Q: The target is a MarR family transcriptional regulator from an Oscillospiraceae bacterium.

Target sequence: MCYNKNEEISCTCNERKEKAMQSLNRLIGAISRCAALWRTERLAGTGVGPHDHPYLFYICHHPGVSQDALCRALYVNKSSVTRHIAHLEEEGFITRRPAENDRRVLQVFPTEKGMEALPLLRQVAAEWNAAITGGFSEQERELFSDLLERAMQNAKDKLEVKP

Starting minibinder: MLSPLEEYERRFNPKLRPGSEEAYRRALEIIRSSRTDAEAYVLAAQEIRRRLAGDEEAADALVEALEAEYLAAREEARRQERRARGE

Here is the predicted structure of the unmutated complex.
Amino acid sequence: MCYNKNEEISCTCNERKEKAMQSLNRLIGAISRCAALWRTERLAGTGVGPHDHPYLFYICHHPGVSQDALCRALYVNKSSVTRHIAHLEEEGFITRRPAENDRRVLQVFPTEKGMEALPLLRQVAAEWNAAITGGFSEQERELFSDLLERAMQNAKDKLEVKP
Amino acid sequence: MLSPLEEYERRFNPKLRPGSEEAYRRALEIIRSSRTDAEAYVLAAQEIRRRLAGDEEAADALVEALEAEYLAAREEARRQERRARGE
Repeated sequence: MCYNKNEEISCTCNERKEKAMQSLNRLIGAISRCAALWRTERLAGTGVGPHDHPYLFYICHHPGVSQDALCRALYVNKSSVTRHIAHLEEEGFITRRPAENDRRVLQVFPTEKGMEALPLLRQVAAEWNAAITGGFSEQERELFSDLLERAMQNAKDKLEVKP
Repeated sequence: MLSPLEEYERRFNPKLRPGSEEAYRRALEIIRSSRTDAEAYVLAAQEIRRRLAGDEEAADALVEALEAEYLAAREEARRQERRARGE
């Protein structure tokens, strides 16, 4: 929103900011799509889908998390959570149980198979991260990681201020 | 007896902050003293989260470390079982 409380700036300044944002968004999206193709290939035959990893990692690190909490933690809608959790349960990576005090709340727990899938997921991620930072110096890798983390936090902050 | 490097790391590492060491020690006791299945891991991870409820960064770091310890313990248990069978 270029026209918030801050005064309107010159058209040239706004145009350059908008172009920079468009270039960033396109590059981030393209990297994400390429990463999904990479995971599709590397995870073929394992039962883990190319977009299941954030769910499995989060559940393994927060055993007993509710499906509603997953929506908030991963910034995904309920239908996406339901679909991915159902798939992970069908493949044996997680289990779901109604909460003791409220059967409408489903809690999600990792299985042995789910925990044992994490090393491959970490390896696949590490190989991808090494590839896309190929040719970076150590200082560049550290800076790139820091800037990406700051951008991610800014994105989360932006969504949490929405009315 | 911590070395100077270990003492430095304790001050600046979320995993080594006060309270984190005790939470992690108790979590490892759950895994190492009773069993190496996913139920033990779940209880241990929940113990860390309960003890460090006010420090998500520390809890995240410790649970990631717990994952590594659990997987190592699982691998060791499988190795010992194979040796007992003559494999």

A: Every structure and outcome here is a computed prediction, with no laboratory measurement behind it.

Q: What does E56N/L71F do to the starting binder?

A: It is predicted to be neutral. In the binder's fourth helix, Glu56 only grazes the target's His62, and Asn makes no lasting contact. Leu71 rests against the target's Glu116 and Pro119, while the larger Phe reaches Met115, Leu118 and Pro119. Losses elsewhere, including the salt bridge from binder Glu64 to target Arg122, may offset that greasy contact. The starting design remains the running best.

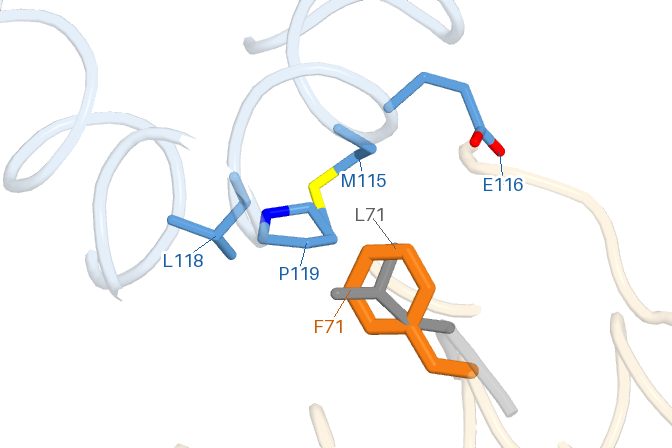
L71F is shown with the old side chain in gray, the new one in orange, and target Met115, Glu116, Leu118 and Pro119 in blue. Only one of the repeated predictions is pictured each time, with dashes for its possible hydrogen bonds; the description keeps to bonds found in a majority of the models.

Q: What about V63L/E67F, in the same helix?

A: Computed binding goes down. Leu63 touches the target's His61 just as Val does. Phe67 keeps contact with target Met115 and Leu118 and adds Cys60, but it cannot reproduce Glu67's hydrogen bond to His61 or its salt bridge with Arg122. Those polar losses are the likelier cause, though the substitutions are not separated.

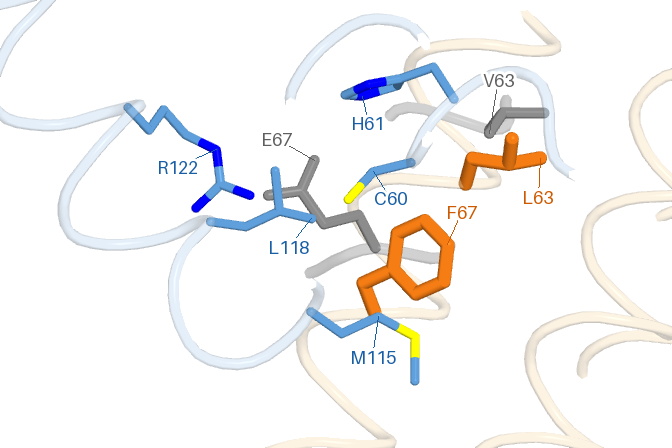
V63L and E67F appear with target Cys60, His61, Met115, Leu118 and Arg122.

Q: How does N13Q/A38L fare?

A: This mutant is predicted to boost binding and becomes the running best. Binder position 13 lies in a loop, with no steady target contact as Asn or Gln. In the third helix, Leu38 sits against the target's Thr111 and Glu112, as Ala does, although a backbone hydrogen bond to Glu112 disappears. Leucine plausibly covers more of that surface, but the gain belongs to the pair.

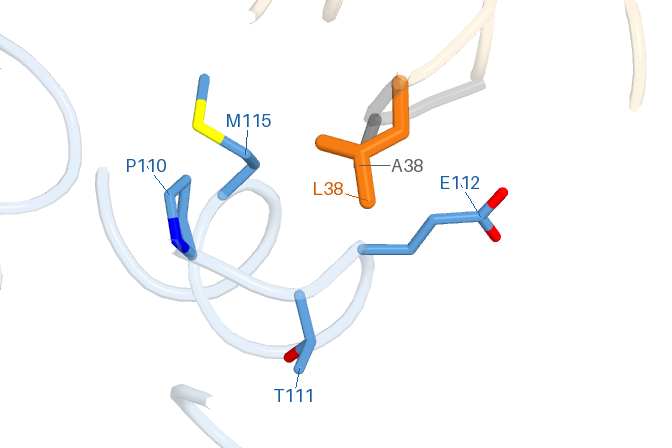
A38L is drawn beside target Pro110, Thr111, Glu112 and Met115.

Q: With those carried forward, what does E6G/L38F do?

A: Computed binding stays about level, so neither is kept. Position 6, in the binder's first helix, does not engage the target either way. Phe38 holds on to the target's Thr111 and Glu112 and extends to Met115, while binder Leu71 loses its contact with that methionine. The ring seems to fit, perhaps trading one contact for another.

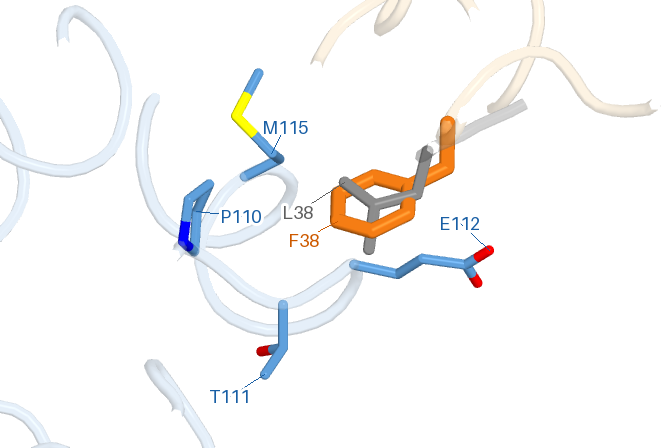
L38F is seen near target Pro110, Thr111, Glu112 and Met115.

Q: And Y41F/E56W?

A: The pair is predicted to be neutral. Tyr41, in the binder's third helix, lies against the target's Met115 and hydrogen bonds to the backbone of Cys60. Phe lacks the hydroxyl and loses that bond but keeps the Met115 contact, suggesting that the ring matters more. Neither Glu nor Trp at binder position 56 settles on the target.

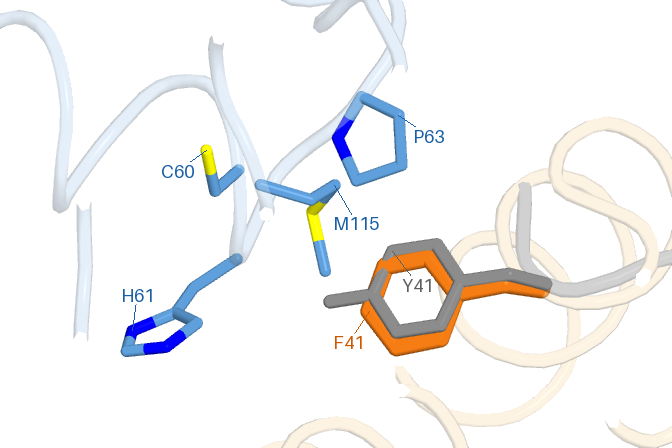
Y41F is pictured with target Cys60, His61, Pro63 and Met115.

Q: What happens with L38Y/Y41M?

A: It is predicted to diminish binding sharply. Tyr38 retains the contacts with target Thr111 and Glu112, but Met41 holds neither Cys60 nor Met115. The binder's Glu67 and Leu71 also come away from Met115. A flexible chain may be a poor replacement for the flat ring at 41, although Tyr38 could share the blame.

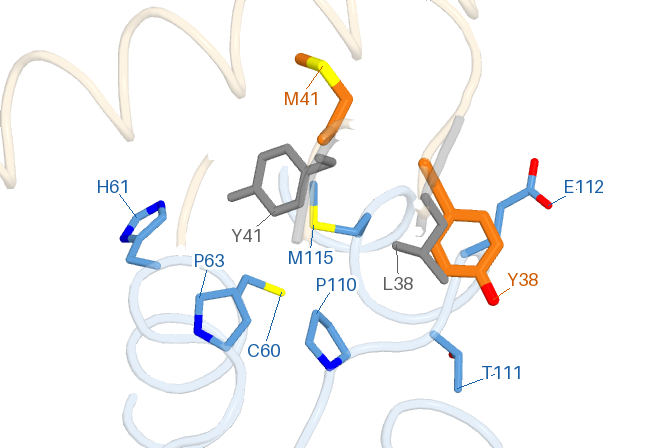
L38Y and Y41M are shown along target Cys60, His61, Pro63, Pro110 to Glu112, and Met115.

Q: What does Y41L/R49M do?

A: Computed binding falls steeply, and the binder has no reliable placement from which to read new contacts. Leu removes the ring that meets the target's Met115. Further along the third helix, Met replaces Arg49, whose hydrogen bonds to target His62 and the His61 backbone a nonpolar side chain cannot supply. Either loss, or both, could be responsible.

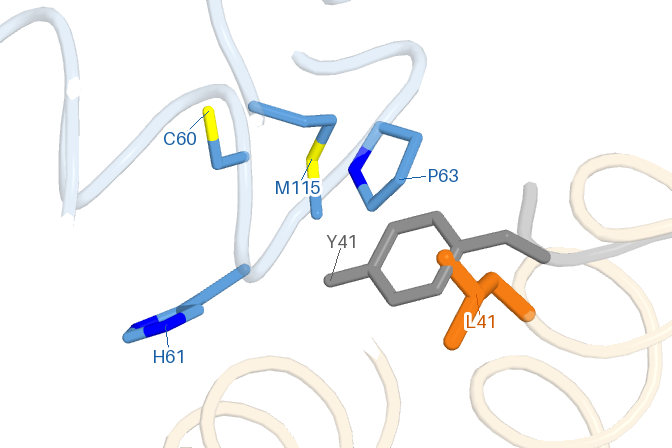
Y41L, with the mutant overlaid on the earlier design's pose, appears beside target Cys60, His61, Pro63 and Met115.

Q: How about Y41F/L71M?

A: No real change in binding is predicted. Phe41 again keeps the target's Met115 without the bond to Cys60. Met71 covers the same target residues as Leu, namely Met115, Glu116 and Pro119, though binder Glu67 slips off Met115. Position 71 appears to accept several hydrophobic shapes.

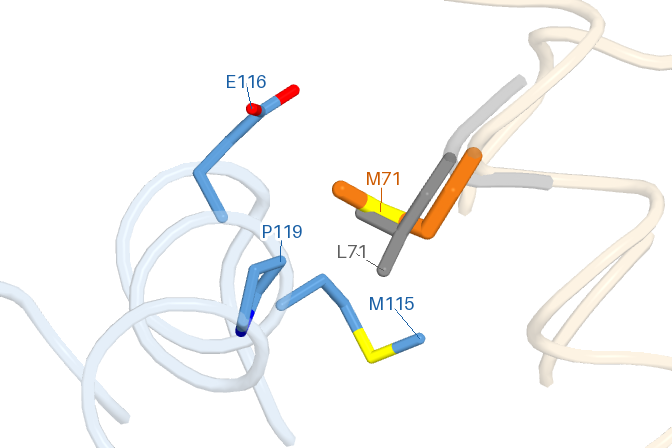
L71M is drawn against target Met115, Glu116 and Pro119.

Q: What comes of D37L/L38A?

A: This mutant is expected to hurt. Position 37, in the binder's third helix, has no stable target contact as Asp or Leu. Going back to Ala38 keeps the target's Glu112 but gives up Thr111. Elsewhere, binder Gln46 loses its hydrogen bond to the target's Pro63 backbone, and binder Glu67 and Leu71 leave Met115. This fits the idea that Leu38 helps seat the binder.

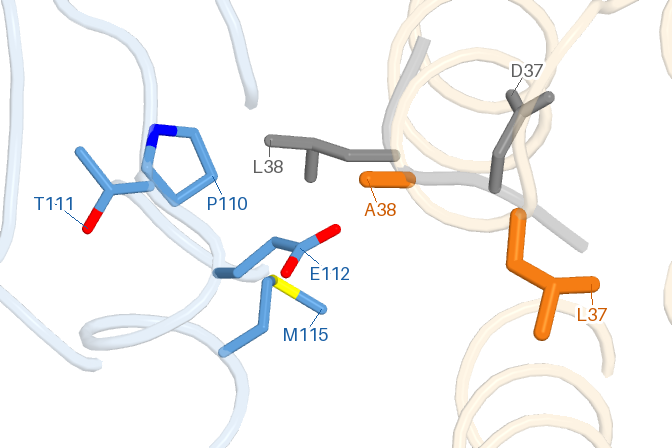
D37L and L38A are seen with target Pro110, Thr111, Glu112 and Met115.

Q: And L38M/A45M?

A: It is predicted to be deleterious, and the contacts do not show why. Met38 keeps the target's Thr111 and Glu112 and adds Met115, while Met45, also in the third helix, touches target Pro63 as Ala does. Since alanine already reaches that proline, a longer side chain may crowd the spot.

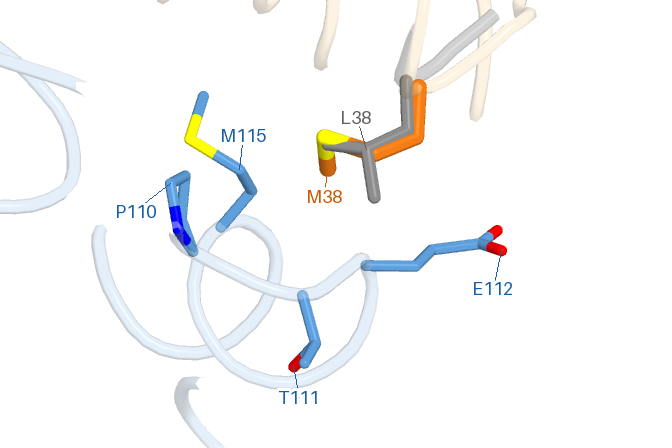
L38M is pictured next to target Pro110, Thr111, Glu112 and Met115.

Q: What is the effect of Q46K/R49P?

A: Binding is predicted to weaken. Lys46 still leans on the target's Pro63 but lacks Gln's hydrogen bond to its backbone. Pro49 gives up all of Arg's contacts with target His61 and His62, and proline may also distort the binder's third helix. Both substitutions strip hydrogen bonds from the same stretch of the target, so either may contribute.

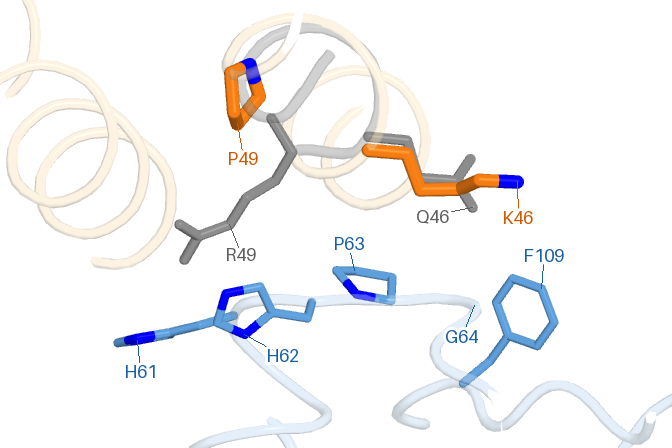
Q46K and R49P face target His61, His62, Pro63, Gly64 and Phe109.

Q: What about D37L/R74K?

A: Computed binding goes up, making this the running best. Leu37 still has no steady target contact. In the fourth helix, Arg74 forms salt bridges with the target's Glu112 and Glu116, whereas Lys keeps only Glu112. Binder Val42 regains target Pro110, and binder Leu71 loses Met115. These shifts do not clearly explain the gain. Leucine favors helices more than aspartate does, so an indirect effect is possible.

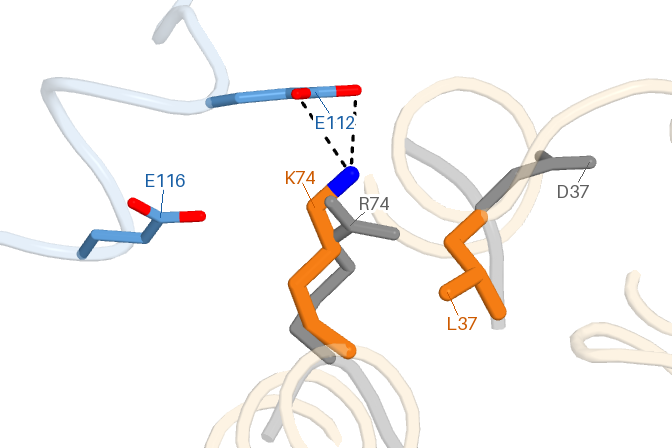
D37L and R74K are shown with target Glu112 and Glu116.

Q: Building on that design, how does A45W/K74N do?

A: It is expected to hurt badly. Trp45 touches the target's Pro63 and reaches Met115, while binder Tyr41 loses both Cys60 and Met115, as though the bulky ring displaces it. Uncharged Asn74 exchanges the salt bridge with target Glu112 for a hydrogen bond to Glu116. Crowding and lost charge pairing are both plausible causes.

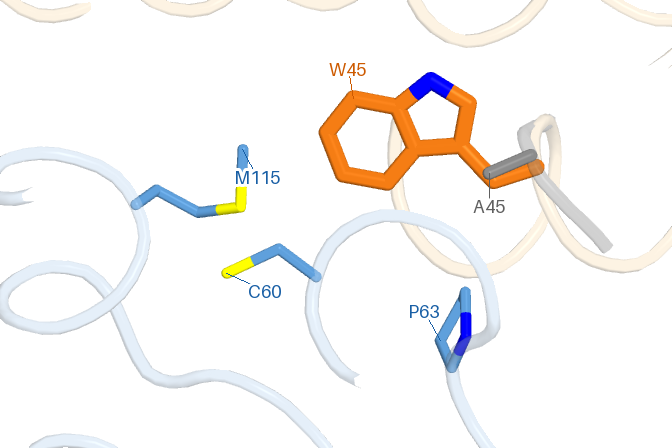
A45W appears among target Cys60, Pro63 and Met115.

Q: And A45S/R49A?

A: The pair is predicted to diminish binding. Ser45 is small and stays against the target's Pro63, but Ala49 no longer reaches His62 or the His61 backbone. Binder Asp60 picks up a hydrogen bond to His61 as binder Glu67 loses its own. The missing arginine is the more apparent cause, though serine's share is unknown.

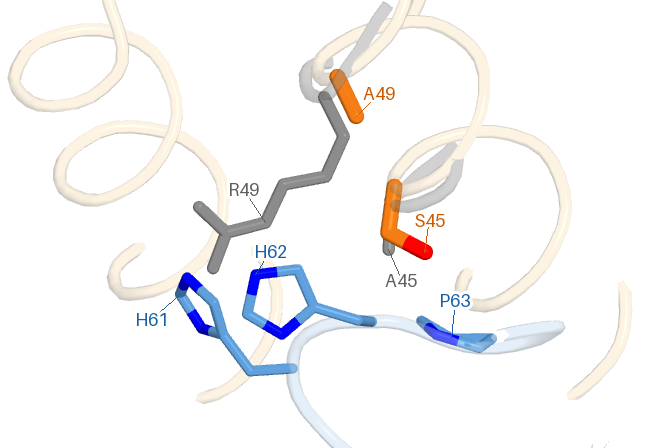
A45S and R49A are drawn near target His61, His62 and Pro63.

Q: What does A45L/Y70P do?

A: A large drop in binding is predicted. Leu45 touches the target's His61 as well as Pro63, while Pro70 loses Tyr's contact with Met115. Proline probably disturbs the binder's fourth helix, since nearby Glu67, Leu71 and Lys74 lose target Met115, Pro119 and Glu112, respectively. That makes Leu45 hard to judge alone.

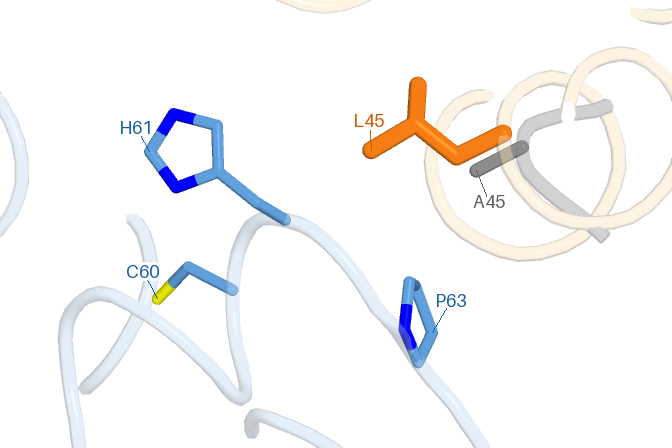
A45L is seen beside target Cys60, His61 and Pro63.

Q: How does E64Q/R78K compare?

A: It is predicted to be neutral. In the running best, binder Glu64 only brushes the target's His61 and Arg122, so little is lost when Gln makes no steady contact. Further along the fourth helix, Lys78 preserves Arg's salt bridge with target Glu116, suggesting that either positive side chain serves.

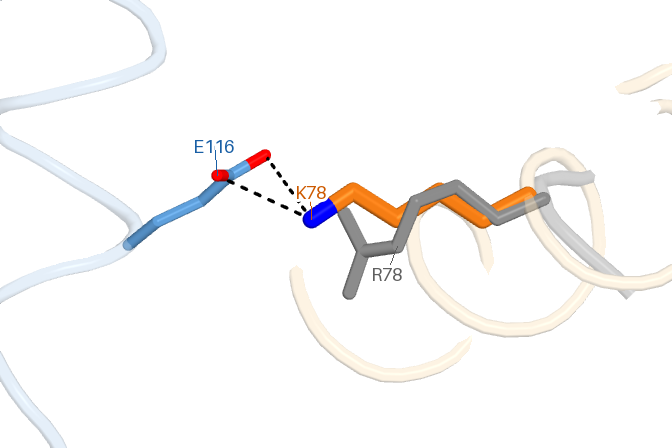
R78K is pictured opposite target Glu116.

Q: What happens with Y41F/K74R?

A: Computed binding is essentially unchanged. Phe41 drops the hydrogen bond but nestles against the target's Cys60 and Met115. Arg74 restores the salt bridge to target Glu116 alongside Glu112. As Phe41 also appears in other neutral mutants, Arg and Lys look interchangeable at 74, which hints that Leu37 contributes to the earlier gain.

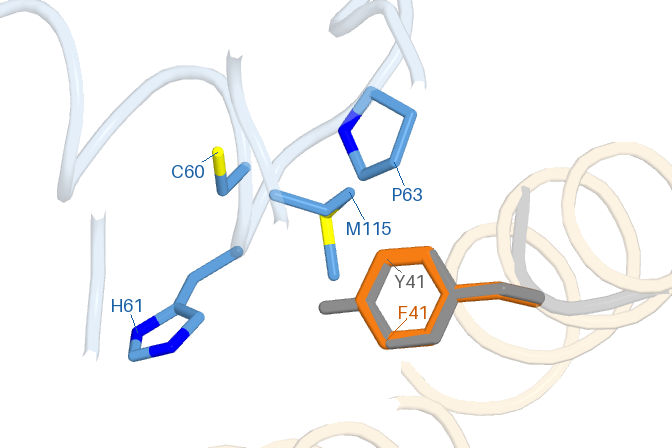
Y41F is shown near target Cys60, His61, Pro63 and Met115.

Q: And R49Q/V63T?

A: This is expected neither to help nor to hurt. Gln49 keeps Arg's hydrogen bond to the target's His61 backbone and its contact with His62, and also hydrogen bonds to His62. Hydrogen bonding therefore seems more important here than positive charge. Thr63, similar in shape to Val, stays against His61.

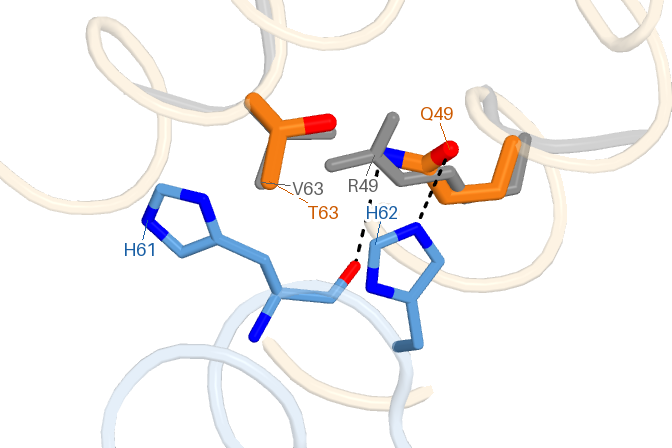
R49Q and V63T appear with target His61 and His62.

Q: Which design is best overall?

A: The one carrying N13Q/D37L/A38L/R74K, which is predicted to bind far better than the start, with a confidently modelled interface.

Final sequence: MLSPLEEYERRFQPKLRPGSEEAYRRALEIIRSSRTLLEAYVLAAQEIRRRLAGDEEAADALVEALEAEYLAAKEEARRQERRARGE

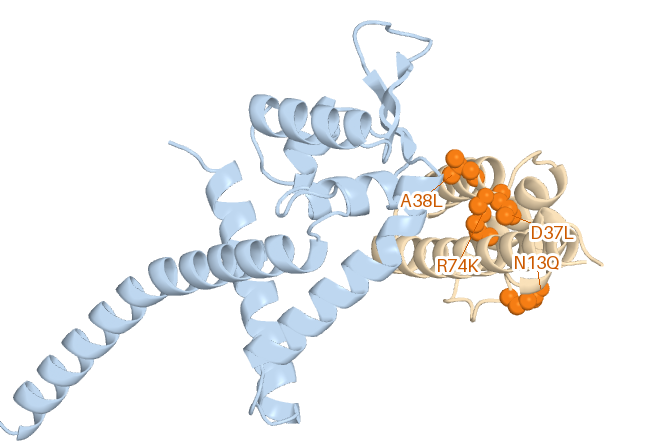
The final complex has the target in pale blue, the binder in pale orange, and side chains that differ from the start as orange spheres.

Q: What does this target want from a binder?

A: The predictions favor two helices combining hydrophobic contact with well-placed polar groups, though paired substitutions leave individual roles inferred. On the third helix, they favor Leu or Phe at 38 against the target's Thr111 and Glu112, and Tyr or Phe at 41 against Met115. Binder Val42, a small Ala45 and a hydrogen-bonding Gln46 gather around target Pro63, and Arg or Gln at 49 bonds to the His61 backbone. Leu37 is worth keeping despite its lack of direct contact.

On the fourth helix, they favor Val or Thr at 63 beside the target's His61, Glu67 linking His61 and Arg122, Tyr70 on Met115, and a hydrophobic residue at 71 over Pro119. Lys or Arg at 74 and 78 complements the target's Glu112 and Glu116.

The predictions argue against losing the ring at binder position 41, adding bulk at 45, removing the polar groups at 49 or 67, neutralizing 74, or putting proline into either helix.